# Designing a minibinder for gas vesicle protein GvpFL

The target was gas vesicle protein GvpFL from Bacteroidota.

Target sequence: MITNLLYVYCISNNPLMVPSEIVSRGLKSLIFNDFNVLYKLVSESDYTENNFLDIKWLETNSRKHMGVIIAAMEFGAVIPFKFGTIFNSKTSLKKFITDYSDSLVKNFKYIKEKEEYAVKIYCDRKVLLGRMGELSKEIESLDKTIAASSPGKAYLLKSKKTALLEDEMDKICSEYGQKYYNEFSHMSVSSNTANLLMKESSGRTDTMILNATFLVSNRSSDDFIKKANDFANEDIHIGFCVETTGPWPPFNFISIKEK

Starting binder: MSSKVSVFPFKSEGGSYFLVVIIDDGPDRKVYLVIKFPPHNIKFEIELTKKMIKKMMELYPDDEELQEFLEEALRVLEEQ

Modelled complex:
């Protein structure tokens, strides 16, 4: 029944975000205290509890939300808002801007001329298994002992090797995950890890070993992407798949706090 | 004593991952529906109330594993 609520996508400090492309998408701009808030008008019936539990509606509308923010990034740095952020009025939105003004300024300085990249790294454990003799001194040593043993002893040691292999592969994956994270972090202004998705969570058959996000200066972005490609080409032969995506809205590097 | 985080994942037809997350941090217990989009590391979270969890059970009645997980979510929130 309540109409003219403000669904907010992002805040920019660029007044040129009122181009015809924004208007043609049915989006509006509120310029207040040197901030430009990109929003649309919605009614209470557009964003119900039932919609927030409807997976298909959520997927469609959250992808649309992300798409609008990505388009806005073409016109400068933006502070993105979480999906489903709605203000009751322009007055409440202006109050938010006033109350969080210092935080907004700090965040704009932080993200200026920087881009967020996501790096996800997976391990094909079948491929890794075939390379463990080269990658693990413990497995290499056990293989030498097996080769020097009688058939009966070799049989028992092969059973020991099978039991050890999963732990050694986990160790190698952890070591490579840390190496990758350190290399990318060194090229970044800031970095974060997220929880690794288990196979049950990701829907993939390979194992995630890194799930990370990096804030990269525009000056460094070409070098960052080149490093990612170098890792992908170098380590695919031992089973590591390196996925790099971006630039994305800087959700993972924004912290909005009231004064 | 220690924080416990329980996760129930499922994948949509459109390729997004949805997670129901129970956080049992002693005095602070919360349940979230989390939406992830595989190419990036950005998530959206919706805090679930007891009413919303019960409604979700009505929406997905044939998923026995989800039903059991949502019942646990209700038990965690009712202990507050």
């Amino acid at each position: 029944m309540i109409t003219n609520l403000l669904y907010v996508y992002c805040i920019s400090n660029n007044p040129l975000m009122v181009p015809s492309e924004i208007v043609s998408r049915g989006l509006k701009s509120l310029i207040f205290n040197d901030f430009n808030v990109l929003y649309k008008l919605v009614s209470e019936s557009d964003y119900t509890e039932n919609n927030f539990l409807d997976i298909k509606w959520l997927e469609t509308n959250s992808r649309k939300h992300m798409g609008v923010i990505i388009a806005a990034m073409e016109f400068g740095a933006v502070i993105p808002f979480k999906f489903g952020t709605i203000f009751n009025s322009k007055t409440s939105l202006k109050k938010f801007i006033t109350d969080y003004s210092d935080s907004l300024v700090k965040n704009f300085k932080y993200i200026k001329e920087k881009e967020e990249y996501a790096v996800k790294i997976y391990c094909d454990r079948k491929v890794l298994l075939g390379r463990m003799g080269e990658l693990s001194k413990e497995i290499e040593s056990l293989d030498k002992t097996i080769a020097a043993s009688s058939p009966g002893k070799a049989y028992l040691l092969k059973s020991k090797k099978t039991a050890l292999l999963e732990d050694e592969m986990d160790k190698i994956c952890s070591e490579y995950g840390q190496k990758y994270y350190n290399e990318f972090s060194h090229m970044s202004v800031s970095s974060n890890t997220a929880n690794l998705l288990m196979k049950e969570s990701s829907g993939r058959t390979d194992t995630m070993i890194l799930n990370a996000t990096f804030l990269v200066s525009n000056r460094s972005s070409d070098d960052f992407i080149k490093k990612a490609n170098d890792f992908a080409n170098e380590d695919i032969h031992i089973g590591f798949c390196v996925e790099t995506t971006g630039p994305w809205p800087p959700f993972n590097f924004i912290s909005i706090k009231e004064k | 004593m220690s924080s416990k985080v329980s996760v129930f994942p499922f994948k949509s037809e459109g390729g997004s991952y949805f997670l129901v997350v129970i956080i049992d941090d002693g005095p602070d217990r919360k349940v979230y529906l989390v939406i992830k989009f595989p190419p990036h590391n950005i998530k959206f979270e919706i805090e679930l109330t007891k009413k919303m969890i019960k409604k979700m059970m009505e929406l997905y009645p044939d998923d026995e594993e989800l039903q059991e997980f949502l019942e646990e979510a209700l038990r965690v929130l009712e202990e507050q």

Every structure and outcome here was computed, and none was confirmed by experiment.

## 1. Y17→P

We begin in a binder loop, where Y17 lay against target S201 and S202 and hydrogen-bonded to the S202 backbone. With proline there, predicted binding was stronger, and this variant became the baseline.

P17 rested on target E59 and R63 instead, while binder L19 gained contact with target I55 and L58. Proline restricts the backbone, so it may have settled the loop against this helical surface.

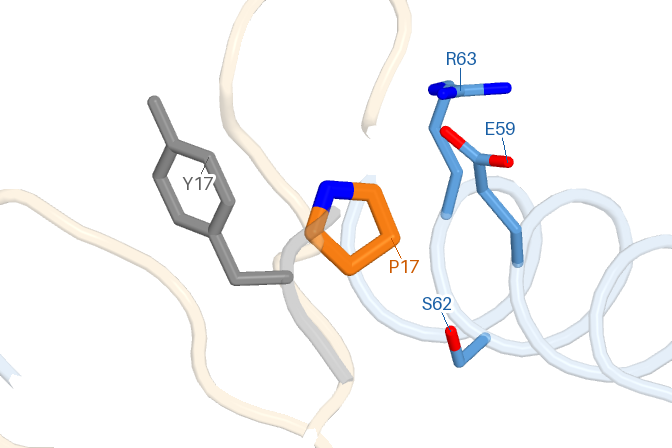
Y17→P near target E59, S62 and R63, with the old binder overlaid on the new pose, the old side chain gray, the new one orange and target residues blue. The close-ups each come from a single predicted structure, whose polar contacts are dashed; the text goes by what most predictions agree on, which may be fewer bonds.

## 2. I35→Y

Binder I35, on the third strand, nestled against target L58, S62 and F83. Tyrosine made predicted binding much weaker.

The complex could not be modelled with confidence, so there were no reliable contacts to inspect. Perhaps the large ring overfilled the space.

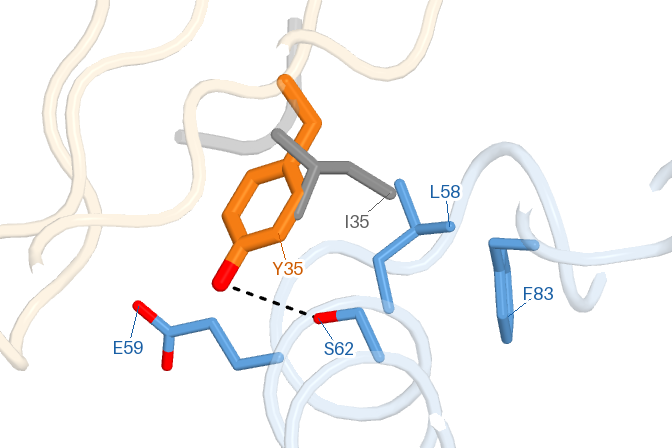
I35→Y beside target L58, E59, S62 and F83.

## 3. I35→M/Y60→V

The next variant paired methionine at that position with a mutation of binder Y60, which touched target I55 and hydrogen-bonded to its backbone. Predicted binding came out far weaker.

M35 kept L58 and S62 but lost F83, and V60, short and without a hydroxyl, made no lasting contact. Either mutation could have been responsible.

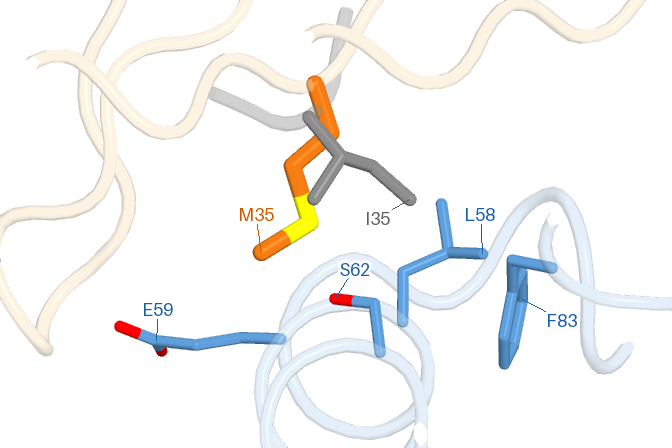
I35→M beside target L58, E59, S62 and F83.

## 4. P39→S

In another loop, binder P39 leaned on target T245 and W248, and its backbone hydrogen-bonded to target K120. Serine strengthened predicted binding and joined the baseline.

S39 formed backbone hydrogen bonds with T245 and W248. Unlike proline, serine has a backbone NH and can bend more freely, which may have helped the loop fit.

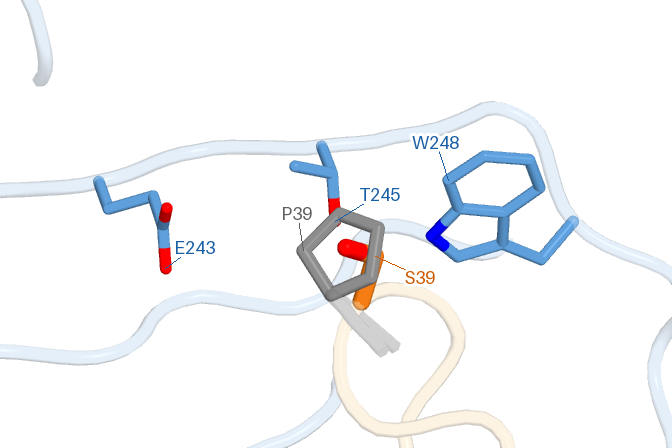
P39→S near target E243, T245 and W248.

## 5. E13→A/L19→A

Binder E13, in a loop, made a backbone hydrogen bond to target E59, though their negative charges sat close together. Binder L19, on the second strand, covered target I55, L58 and E59. With both cut to alanine, predicted binding was much weaker.

Neither alanine held a contact, and binder P17 left target E59 and R63. Losing leucine's hydrophobic cover was a plausible cause, but the two mutations were not separated.

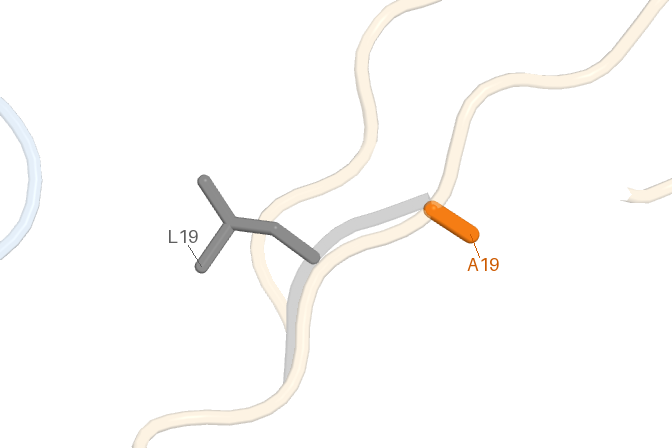
L19→A with the old binder overlaid on the new pose and no target residue near enough to draw.

## 6. L19→F

What about a larger side chain over target I55, L58 and E59? Phenylalanine in place of binder L19 gave weaker predicted binding.

F19 reached the same residues, but binder Y60 no longer packed against target I55. The rigid ring may have crowded a patch better suited to an aliphatic chain.

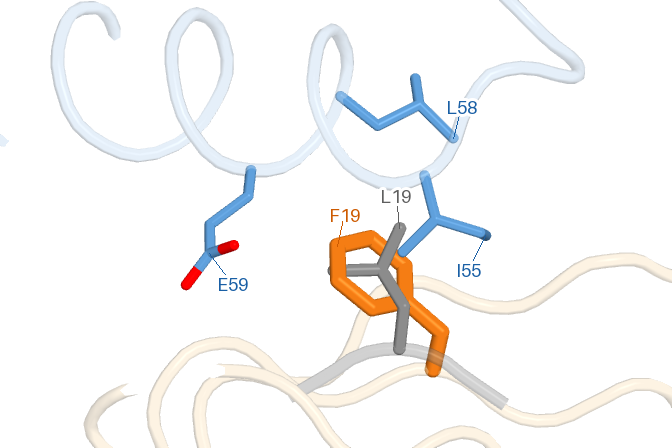
L19→F against target I55, L58 and E59.

## 7. F10→W

Binder F10 also touched target I55, from a loop. When it became tryptophan, predicted binding was far weaker.

W10 still met I55, while binder L19 lost target E59. Extra bulk may have disturbed neighbouring side chains, though these modest shifts hardly explained so large an effect.

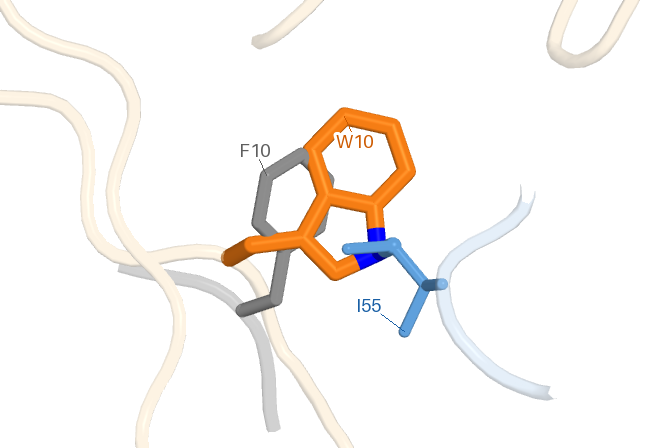
F10→W beside target I55.

## 8. K50→P

Binder K50, in the first helix, had no consistent contact with the target. Proline left predicted binding about the same, and the baseline kept lysine.

P50 made no contact either. Proline often disrupts helices, but any strain here apparently spared the interface.

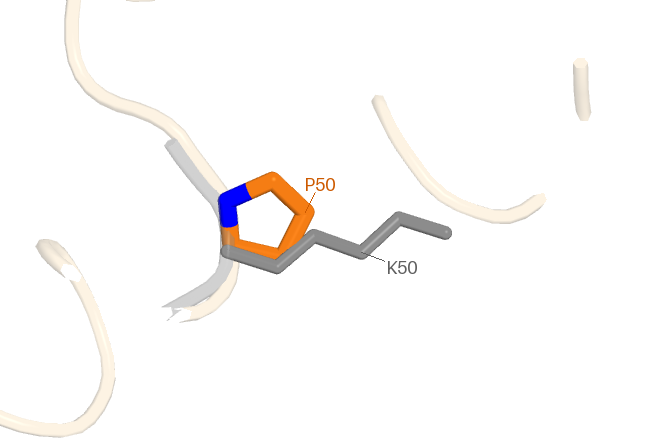
K50→P, with no target residue within drawing distance.

## 9. L19→I/H40→S

This variant revisited binder L19, over target I55, L58 and E59, and also changed H40, a loop residue lying against target M66 and W248. The pair was predicted to bind more strongly, and both mutations were carried forward.

I19 retained leucine's partners. S40 gave up M66, kept W248 and gained a backbone hydrogen bond to target K120, while binder S39 and I42 also packed against W248. Serine may have let the loop sit closer, and isoleucine suits strands, but neither could be credited alone.

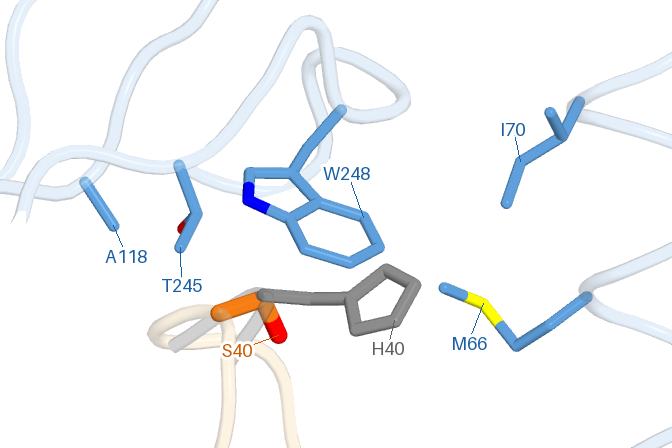
H40→S among target M66, I70, A118, T245 and W248.

## 10. S12→T

Binder S12 hydrogen-bonded to target E59 from a loop. Threonine made little difference to predicted binding and was not kept.

T12, with its extra methyl group, packed against E59 without that hydrogen bond, apparently an even trade.

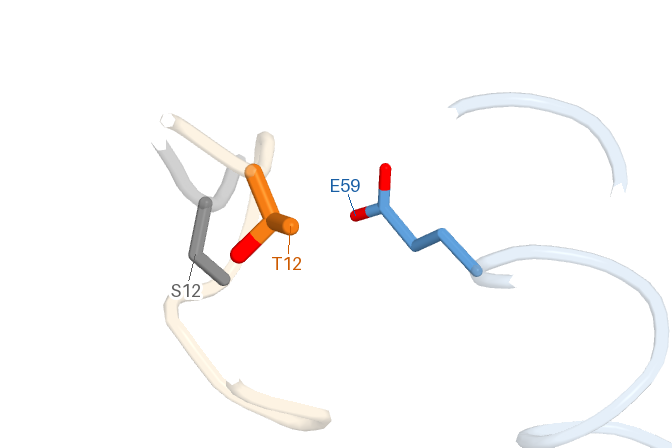
S12→T beside target E59.

## 11. P27→K

Binder P27 sat in a loop with no steady hold on the target. Changing it to lysine greatly weakened predicted binding.

K27 made no contact either, yet the interface rearranged: binder S16 and P17 lost their grip, and binder F18 moved onto target I55, L58 and E59. Proline may have been maintaining the fold that positioned these residues.

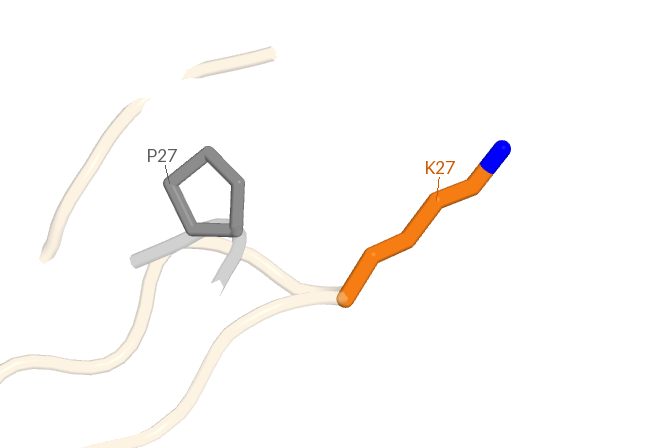
P27→K with the old binder overlaid on the new pose and no target residue close enough to show.

## 12. P9→K

Binder P9, on the first strand, likewise lacked a regular target partner. With lysine, predicted binding was essentially unchanged, so the baseline stood.

K9 only grazed target S201, probably too lightly to matter.

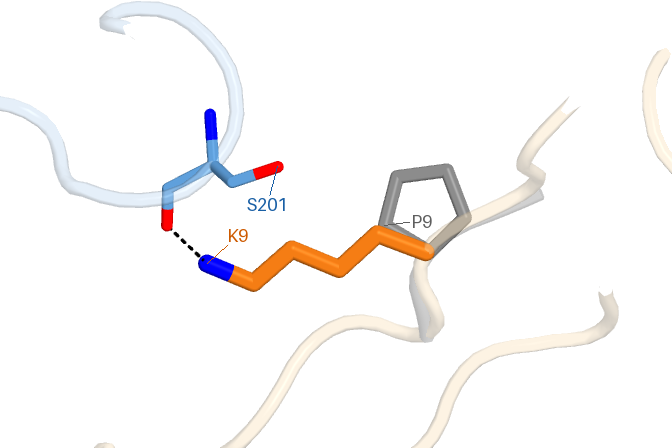
P9→K near target S201.

## 13. M52→V/M56→V

In the binder's first helix, M52 and M56 both lay against target L53. Two valines yielded weaker predicted binding.

Both still touched L53, and V52 added target E49, but binder K55 lost L53. Valine is shorter and less comfortable in helices, so either mutation may have loosened this packing.

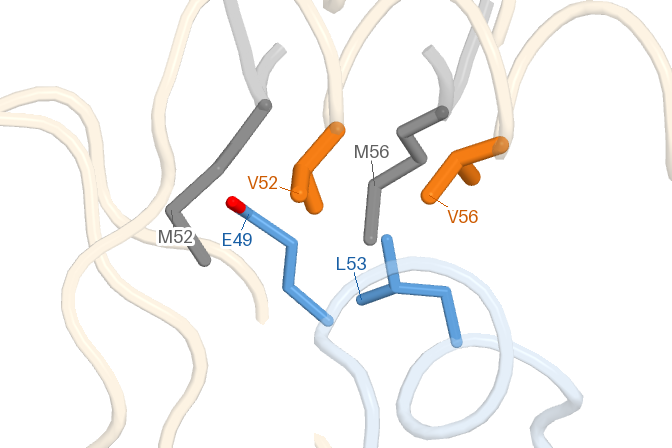
M52→V/M56→V beside target E49 and L53.

## 14. E13→W/I42→Y

By now, binder E13 only brushed target K56, E59 and R63, while binder I42, on the fourth strand, fitted against target M66, W248 and F251. Putting aromatic rings at both positions made predicted binding much weaker.

W13 gained packing against K56 and E59 and a backbone hydrogen bond to E59. Y42 lost W248, and the backbone hydrogen bonds from binder S40 and N41 to target K120 and N252 disappeared. Tyrosine may have displaced that loop, though tryptophan could have shared the blame.

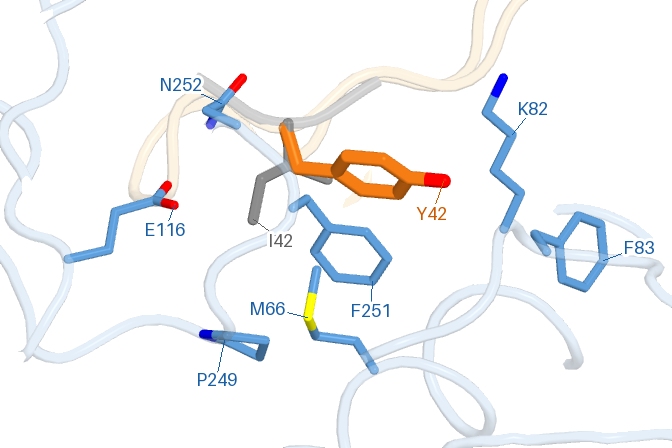
I42→Y among target M66, K82, F83, E116, P249, F251 and N252.

## 15. I35→V

Here binder I35, against target L58, S62 and F83, was shortened by one carbon. Predicted binding stayed roughly level, and isoleucine remained in the baseline.

V35 kept only L58. Set beside the tyrosine variant, this suggested that the position tolerated a little empty space better than added bulk.

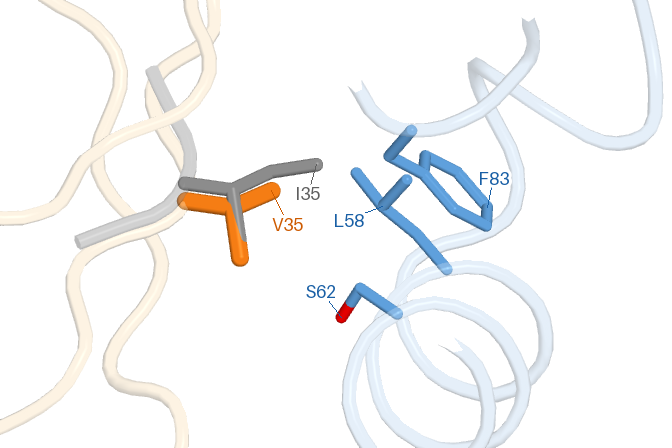
I35→V beside target L58, S62 and F83.

## 16. F18→Q

Binder F18, on the second strand, had no persistent target contact in the baseline. Glutamine brought no appreciable change in predicted binding and was not adopted.

Q18 merely skimmed target S201, suggesting that this pose did not depend on the ring.

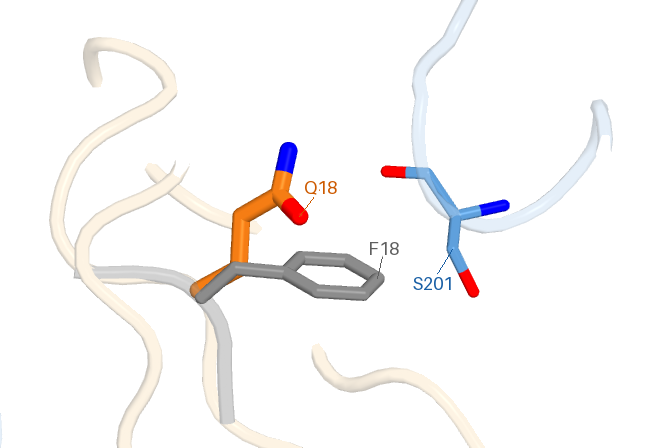
F18→Q near target S201.

## What this target wants from a binder

The best design came from variant 9 and carried Y17→P/L19→I/P39→S/H40→S. Its interface was modelled confidently, and its predicted binding was far stronger than that of the starting binder.

Final binder: MSSKVSVFPFKSEGGSPFIVVIIDDGPDRKVYLVIKFPSSNIKFEIELTKKMIKKMMELYPDDEELQEFLEEALRVLEEQ

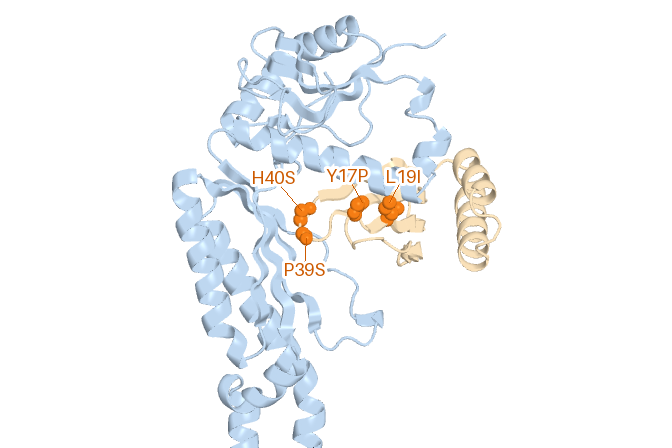
The final complex, with the target pale blue, the binder pale orange and side chains that differ from the start as orange spheres.

Along the target's helical surface, the predictions favored well-fitted hydrophobic side chains. Binder F10 and Y60 covered target I55, isoleucine at binder position 19 spanned target I55 and L58, and isoleucine or valine at 35 met L58. The binder's helix, including M52 and M56, covered target L53. Binder P17 rested on target E59 and R63, with S12 and S16 adding hydrogen bonds.

Around target K120, T245 and W248, the predictions favored a loop of small residues able to form backbone hydrogen bonds, with serine at binder positions 39 and 40. Binder N41 bonded to target K120, N211, A212, T213 and N252, while binder I42 and F44 packed against target M66 and F251. N41 and F44 were never mutated, so their importance was inferred from contacts alone.

The predictions argued against larger rings at binder positions 10, 19 and 35 and, less certainly because those mutations came in pairs, against tyrosine at 42 or shorter side chains at 19, 52, 56 and 60. They also favored keeping binder P27, a reminder that a residue can matter without touching the target.